Mutating an antibody Fv against a bacterial MaoC family dehydratase

The target was a bacterial MaoC family dehydratase, or possibly one domain of it. The site consisted mainly of loops and adjoining strand residues, with a mixture of charged, aromatic and small side chains.

Target sequence: MDLYAVGDHAEFAKTVTDFDVYGFAGIVGDFYGVHVNEEYAKKTRFERRIAQGALSVGFLATVMGYMAAKAPNPGAVSYRYDITFTAPVYMGDTVTARLVLERKDEERNTCVFAASVTNQDGKVVAQGQTYLKVL

Starting Fv: VH: EVQLVQSGAEVKKPGSSVKVSCKASGGTFGYSTISWVRQAPGQGLEWMGGIDLYTDTTNYAQKFQGRVTITADESTSTAYMELSSLRSEDTAVYYCARRPGNRAKLHIWGQGTLVTVSS VL: NFMLTQPHSVSESPGKTVTISCTRSSGSIGVASVYWYQQRPGSAPTTVIYRNNKRPSGVPDRFSGSIDSSSNSASLTISGLKTEDEADYYCQSHDSSTNGLVFGGGTKLTVL

The predicted pose of the binder on its target:
Amino acid sequence: MDLYAVGDHAEFAKTVTDFDVYGFAGIVGDFYGVHVNEEYAKKTRFERRIAQGALSVGFLATVMGYMAAKAPNPGAVSYRYDITFTAPVYMGDTVTARLVLERKDEERNTCVFAASVTNQDGKVVAQGQTYLKVL
Amino acid sequence: EVQLVQSGAEVKKPGSSVKVSCKASGGTFGYSTISWVRQAPGQGLEWMGGIDLYTDTTNYAQKFQGRVTITADESTSTAYMELSSLRSEDTAVYYCARRPGNRAKLHIWGQGTLVTVSS
Amino acid sequence: NFMLTQPHSVSESPGKTVTISCTRSSGSIGVASVYWYQQRPGSAPTTVIYRNNKRPSGVPDRFSGSIDSSSNSASLTISGLKTEDEADYYCQSHDSSTNGLVFGGGTKLTVL
Repeated sequence: MDLYAVGDHAEFAKTVTDFDVYGFAGIVGDFYGVHVNEEYAKKTRFERRIAQGALSVGFLATVMGYMAAKAPNPGAVSYRYDITFTAPVYMGDTVTARLVLERKDEERNTCVFAASVTNQDGKVVAQGQTYLKVL
Repeated sequence: EVQLVQSGAEVKKPGSSVKVSCKASGGTFGYSTISWVRQAPGQGLEWMGGIDLYTDTTNYAQKFQGRVTITADESTSTAYMELSSLRSEDTAVYYCARRPGNRAKLHIWGQGTLVTVSS
Repeated sequence: NFMLTQPHSVSESPGKTVTISCTRSSGSIGVASVYWYQQRPGSAPTTVIYRNNKRPSGVPDRFSGSIDSSSNSASLTISGLKTEDEADYYCQSHDSSTNGLVFGGGTKLTVL
């Protein structure tokens, strides 16, 4: 817990490609047409294919890994993601996943992070909180 | 190709309200954000607020909070901005704009609506 | 919660190059893409640059945009100036704290 201070932050940015979306579909089984079928997606209000919402949670998990790596033996584990999706993510969008440590609970050895995923225009596409237990 | 067509010019008295419409022609709004921006004579562009059609939420500039109401009727592809308690300094051209989210659409501006507030 | 500052006016001769700056008051210029709008007298604004440095279809390639992290600013550059380029120019970024738009004060370009 001593290695964690309120205000600690980290981020990960990536341009979302067809490879990312189709690869994620292959890993988790999310082949819903809006993600993988352009003819289906263009008939929706999205007008084109969009990335799975869970892919953005995956980018937040990358940043949680950065935070967990700071913990001494035996390490740290994530146990809760509380995320709301607030805009679609399209292929070609560049997203930045960011965590900021907002609260520590020394009695429970828990860190609570403010979580956001923003696109290249600064628009928030996902937001909420993530929770890390220091073992 | 989508165009934004706004309602016609209006002359209003102080203390009254105005409601300006913005209709998508040649398409729909999709899940875009519709922003409202005004420009007083000889002045720059000023953001008033917007409606996000993905989350169905509105955001207003603090200056206009309590006086502006932004709505949309998705069945008619029309957004509305209502400004109440009008004053002479509210005389301006009011624009709607479709804010760019990604590559699906670029920034598209309506033609503007002149609202003149005079006694 | 930030401001974008532009020069009030710039002028230059036909055929020359002009650069219009847009300086962000707080937070990094790089956290949100910068857009540039051209507004001729009596007309609605039109987009000339989106996402820092990209041109919409129909915008001449003599218009370019750039970002400078060291000065925390964006720039619109217009080369080969033409008299038709005489207009007001606005920069704009998204403010994630308010989920709203911030416009620069505008720059009047005069082509002499």

Binder residues are marked HC (heavy chain) or LC (light chain), and numbering is sequential along each chain. The structures and binding effects described here, however reasonable they look, were computed and not measured. Each variant was made from the best design so far, called the baseline, and compared with it.

1. LC V31R was predicted to strengthen binding. The starting Fv could not be placed reliably on the target, whereas this variant could, with its new CDR-L1 arginine forming a salt bridge to target Glu11. Valine offers no such charge pairing, which may explain the gain, although the arginine also lay near the like charge of target Arg98. This variant became the baseline.

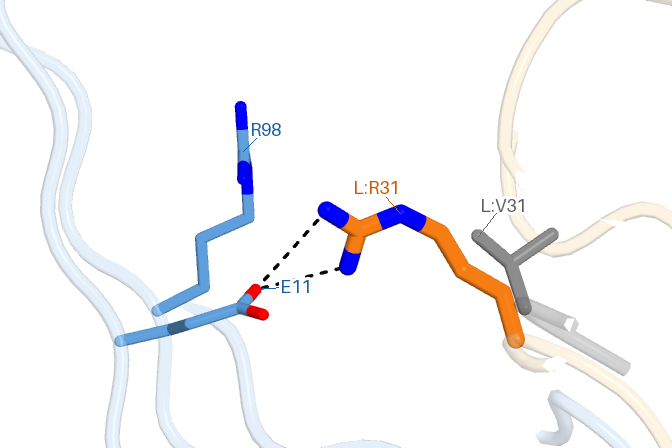
LC V31R is shown with target Glu11 and Arg98, the old side chain in gray, the new one in orange and the target's residues in blue. These views use one predicted model apiece and draw its polar contacts as dashes; the text goes by what most predictions agree on, which may be fewer bonds.

2. HC G101I left predicted affinity about the same. The CDR-H3 glycine had only grazed target Tyr90, while isoleucine packed against target Ala87, Pro88 and Lys123. However, HC Thr33 lost its hydrogen bond to that lysine, so the added packing may have been offset by the lost polar contact. The baseline kept its glycine.

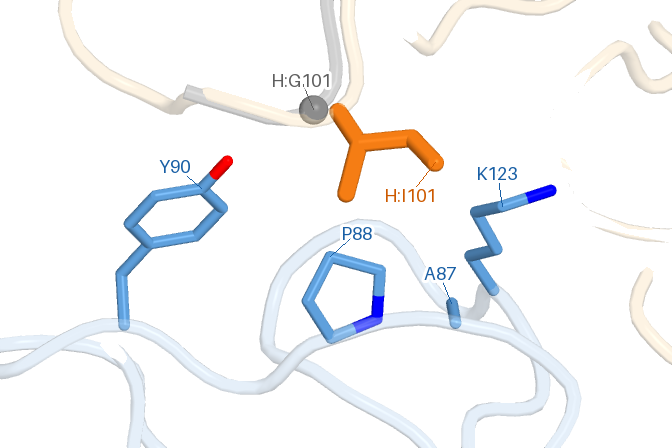
HC G101I is shown with target Ala87, Pro88, Tyr90 and Lys123.

3. HC Y31S + HC N102L + LC S33Y was predicted to weaken binding greatly. In the baseline, HC Tyr31 lay against target Arg45 and Phe46, and HC Asn102 against target Arg48 and Tyr90. LC Ser33 hydrogen-bonded to the backbone of target Gln120 and packed against Asp121. The variant had no dependable binding geometry and was discarded, but with all three contact points altered together, no single mutation could be blamed.

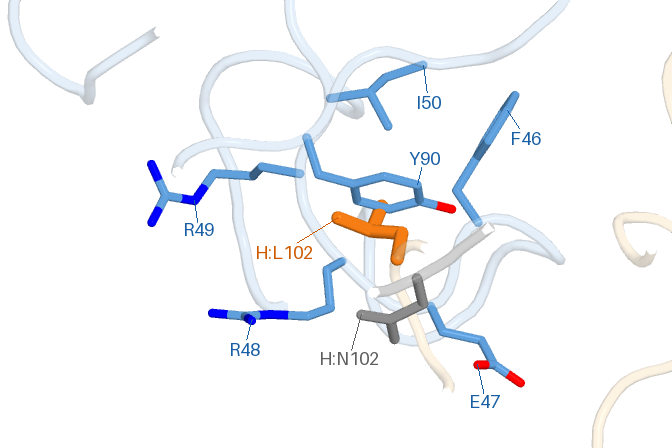
HC N102L is overlaid on the baseline pose, near target Phe46, Glu47, Arg48 and Tyr90.

4. With LC N99R, predicted affinity decreased sharply. The CDR-L3 asparagine had made only light contact with target Lys123, yet replacing it left the Fv's position uncertain. A longer, positively charged side chain may have crowded or repelled the lysine. The mutation was not kept.

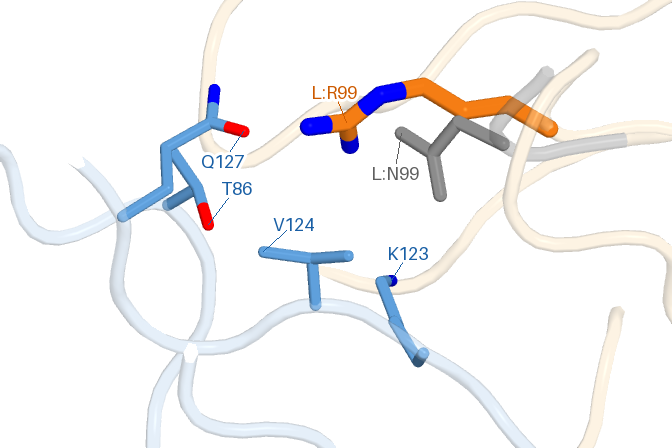
LC N99R appears with target Thr86, Lys123, Val124 and Gln127.

5. LC A32K was expected to hurt binding badly. The CDR-L1 alanine had skimmed the target loop formed by Gln120, Asp121 and Gly122, and the lysine variant gave no trustworthy model of the complex. A nearby aspartate can make lysine look attractive, but there may have been too little room for a long side chain so close to the loop. Alanine was retained.

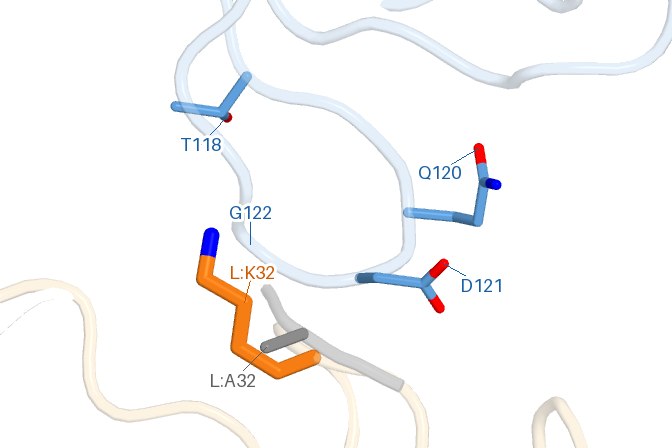
LC A32K is shown beside target Thr118, Gln120, Asp121 and Gly122.

6. LC H94L was predicted to stabilize the complex substantially. Histidine at this CDR-L3 position had rested against target Gly122 and Lys123; leucine preserved those contacts and reached Asp121 as well. Its branched, nonpolar side chain probably fitted the loop better, and it had no ring nitrogens needing hydrogen-bond partners. The new baseline carried LC V31R + LC H94L.

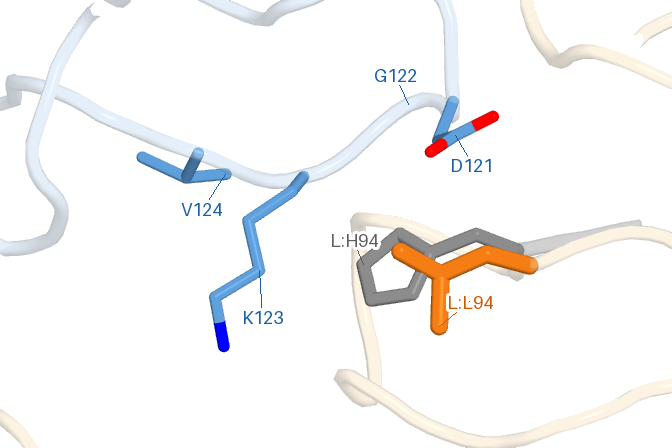
LC H94L is shown with target Asp121, Gly122, Lys123 and Val124.

7. A large decrease in predicted affinity followed LC Y35L. The CDR-L1 tyrosine had both packed against target Asp121 and hydrogen-bonded to it, whereas leucine made no lasting contact with the target. Elsewhere, HC Tyr31 gained a backbone hydrogen bond with target Arg45 and HC Arg98 gained a salt bridge with target Glu47, but these did not compensate. Leucine apparently lacked the reach of the aromatic ring, and it was rejected.

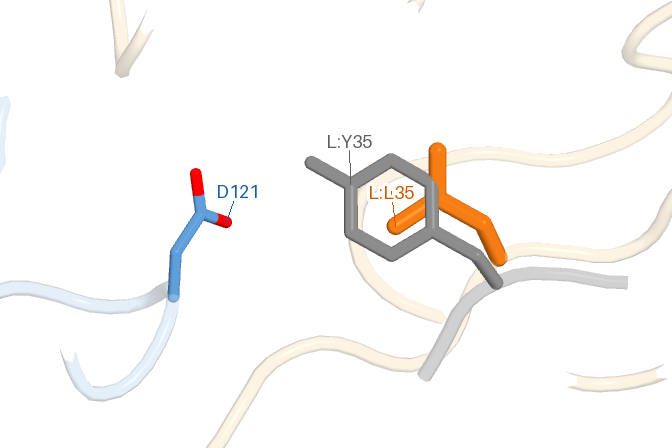
LC Y35L is shown beside target Asp121.

8. LC R31N was predicted to be harmless, though no improvement. In the current baseline, the arginine no longer showed its salt bridge to target Glu11 but still lay near target Arg98. Asparagine removed that like-charge pairing and lightly touched target Gln120 and Gly122. A positive charge therefore seemed unnecessary here, which cast doubt on the salt bridge as the whole explanation for variant 1. Arginine stayed in the baseline.

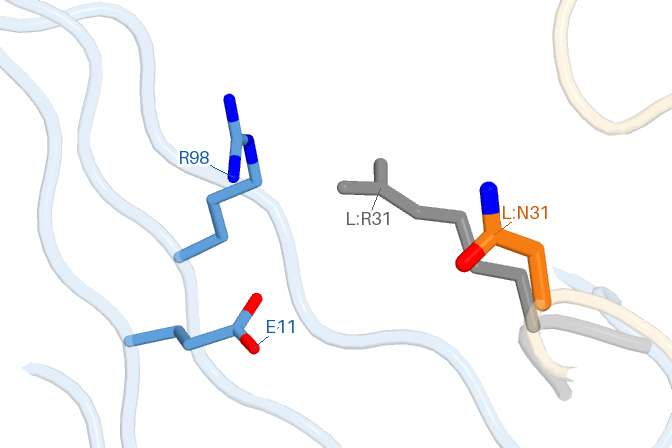
LC R31N appears with target Glu11 and Arg98.

9. HC L53E was predicted to destabilize the complex severely. Both leucine and glutamate at this CDR-H2 position made only glancing contact with target Arg45, and the new negative charge formed no salt bridge. Meanwhile, the backbone hydrogen bond from HC Gly30 to that arginine disappeared. Glutamate may thus have disturbed a useful neighboring interaction without supplying its own. The baseline was unchanged.

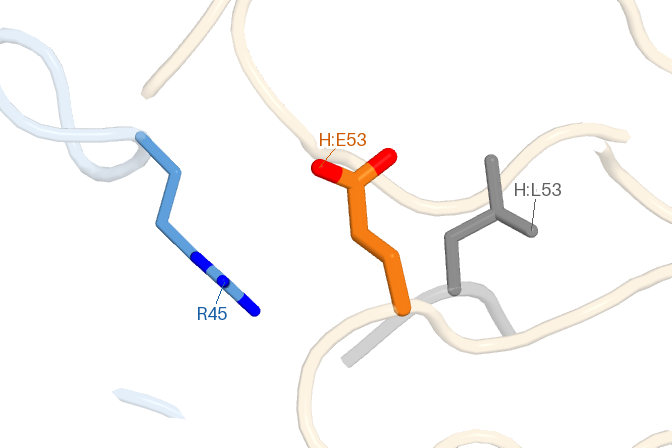
HC L53E is shown beside target Arg45.

10. LC N99V lowered predicted affinity considerably. The asparagine's slight contact with target Lys123 vanished, valine found no steady partner, and LC Ser33 lost a hydrogen bond to target Asp121. Since valine is neither long nor charged, crowding and repulsion could not account for both this result and variant 4. More likely, asparagine itself helped to organize this part of the interface, and it was kept.

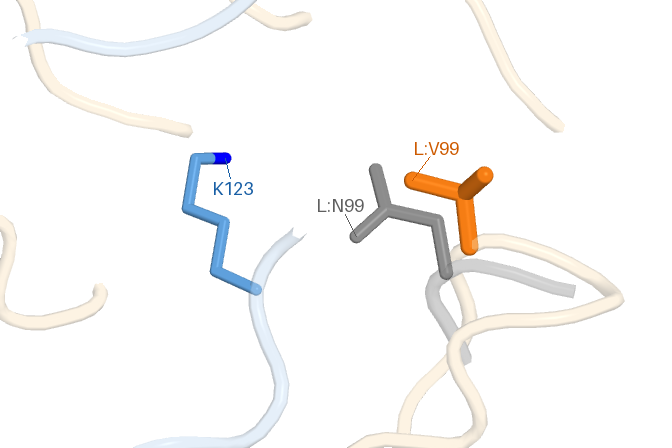
LC N99V is shown beside target Lys123.

11. HC Y31Q + HC Y54L + HC G101D was predicted to be very harmful. HC Tyr31 had packed against target Arg45 and Phe46, and HC Tyr54 against target Phe46, Thr86, Ala87 and Pro88, while HC Gly101 had just reached target Tyr90. The variant could not be positioned with confidence and was dropped. Losing two aromatic rings around target Phe46 was a plausible cause, but their effects could not be separated from that of the added aspartate.

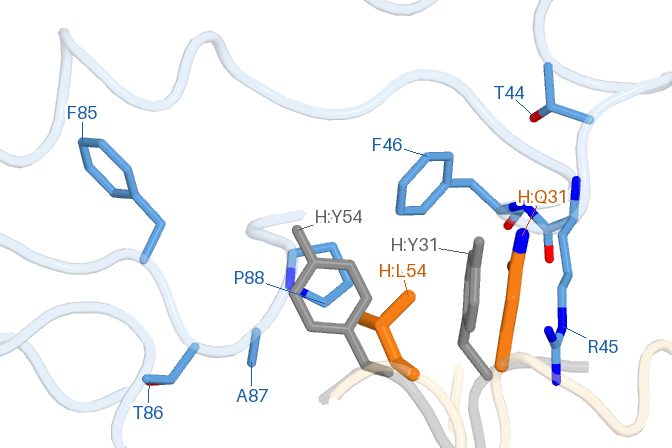
HC Y54L and HC Y31Q are overlaid on the baseline pose, near target Arg45, Phe46, Thr86, Ala87 and Pro88.

12. LC R51L was expected neither to help nor to hurt. The CDR-L2 arginine had only brushed target Asp121, and leucine made similarly faint contact with Gln120 and Asp121. Elsewhere, HC Arg103 gained packing against target Asp93 while LC Ser33 lost its hydrogen bond to target Asp121. These changes may have balanced out, and the mutation was not carried forward.

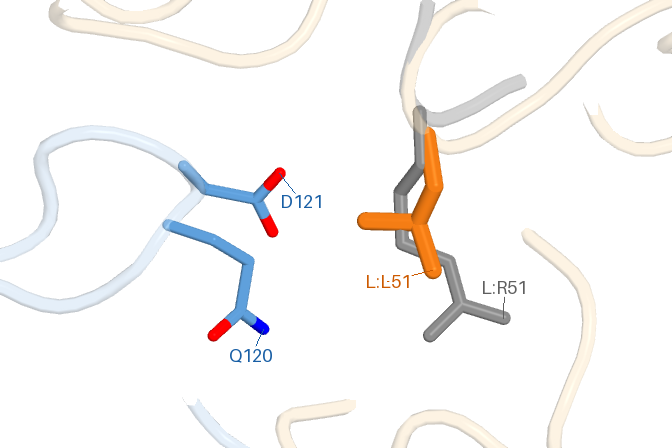
LC R51L appears with target Gln120 and Asp121.

13. For HC G101W + LC A32H + LC R51Y, predicted affinity fell steeply. All three original residues had made marginal contacts: HC Gly101 with target Tyr90, LC Ala32 with the target loop from Gln120 to Gly122, and LC Arg51 with target Asp121. No reliable pose emerged, and the variant was set aside. Excess bulk at LC position 32 would agree with variant 5, although either of the other new rings could have contributed.

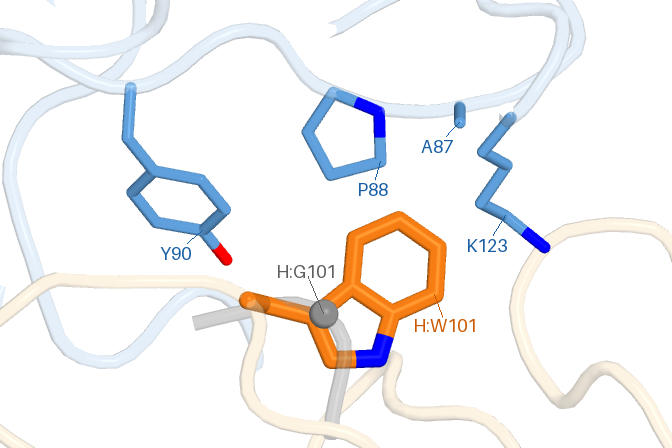
HC G101W is shown with target Ala87, Pro88, Tyr90 and Lys123.

14. HC T55H was predicted to weaken binding markedly. The CDR-H2 threonine had sat against target Thr86, and with histidine the arrangement of the complex became uncertain. The larger imidazole ring perhaps could not fit a space suited to a compact, branched side chain. Threonine remained.

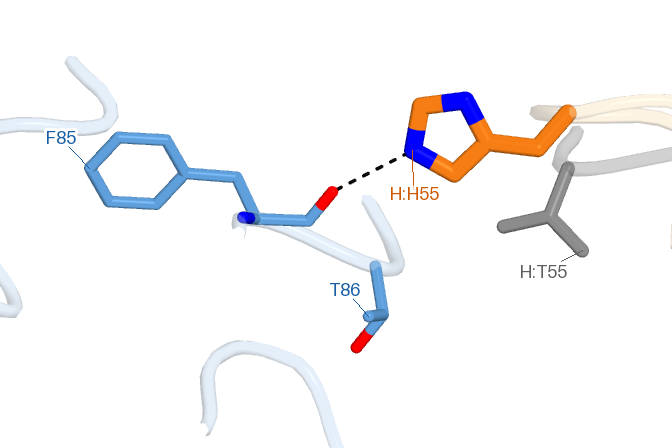
HC T55H is shown beside target Phe85 and Thr86.

15. HC G101P + HC R103P + LC Y35F increased predicted affinity. Where glycine had scarcely met target Tyr90, HC Pro101 packed against both Pro88 and Tyr90. HC Arg103 had lain against target Gly92 and hydrogen-bonded to its backbone; HC Pro103 rested on target Tyr90 instead. LC Phe35 lost the tyrosine's hydrogen bond to target Asp121 but kept the packing, while LC Leu94 no longer packed against that aspartate. The prolines may have stiffened CDR-H3 as well as adding nonpolar contact, but no mutation could be credited alone. All three were kept.

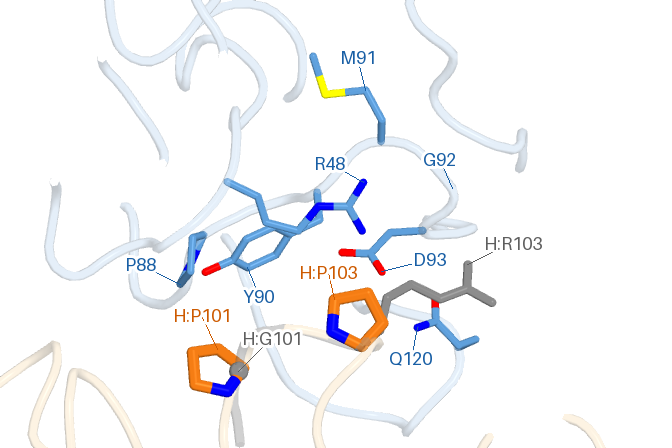
HC R103P and HC G101P are shown with target Arg48, Pro88, Tyr90, Gly92 and Asp93.

Variant 15 was the best design overall, carrying HC G101P + HC R103P + LC V31R + LC Y35F + LC H94L. It was predicted to bind far more strongly than the starting Fv, and its interface was modelled with confidence.

Final Fv: VH: EVQLVQSGAEVKKPGSSVKVSCKASGGTFGYSTISWVRQAPGQGLEWMGGIDLYTDTTNYAQKFQGRVTITADESTSTAYMELSSLRSEDTAVYYCARRPPNPAKLHIWGQGTLVTVSS VL: NFMLTQPHSVSESPGKTVTISCTRSSGSIGRASVFWYQQRPGSAPTTVIYRNNKRPSGVPDRFSGSIDSSSNSASLTISGLKTEDEADYYCQSLDSSTNGLVFGGGTKLTVL

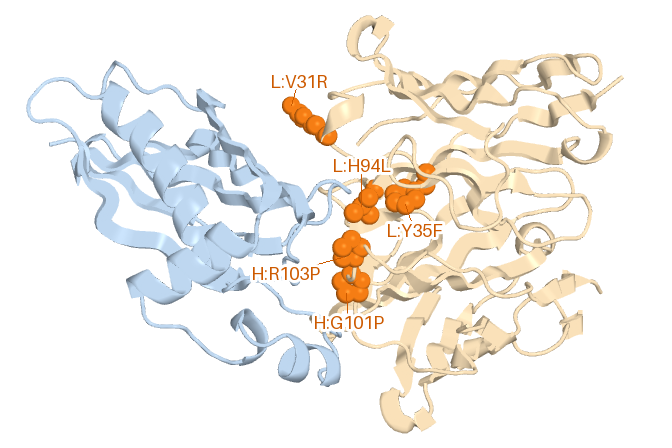
The whole final complex is shown with the target in pale blue, the binder in pale orange and the side chains that differ from the start as orange spheres.

The predictions favored a light chain fitted closely to the target loop from Gln120 to Lys123. That meant leucine at LC 94, an aromatic ring at LC 35, a small residue at LC 32 and asparagine at LC 99, with hydrogen bonds from LC Ser33 and LC Ser96. On the heavy chain, they favored retaining Tyr31 and Tyr54 around target Phe46 and a compact Thr55 against target Thr86, with HC Pro101, Asn102 and Pro103 gathered around target Tyr90. The evidence for these tyrosines and this CDR-H3 trio came only from combined mutations.

In the final model, salt bridges joined HC Asp52, HC Glu74, HC Lys105 and LC Arg51 to target Lys123, Arg45, Glu47 and Asp121, respectively, although LC 51 had earlier tolerated an uncharged residue, as had LC 31. The predictions argued against enlarging LC 32 or HC 55, removing the ring at LC 35, replacing LC Asn99 because its contact looked slight, or adding a charge at LC 32 or HC 53 merely because an opposite charge lay nearby.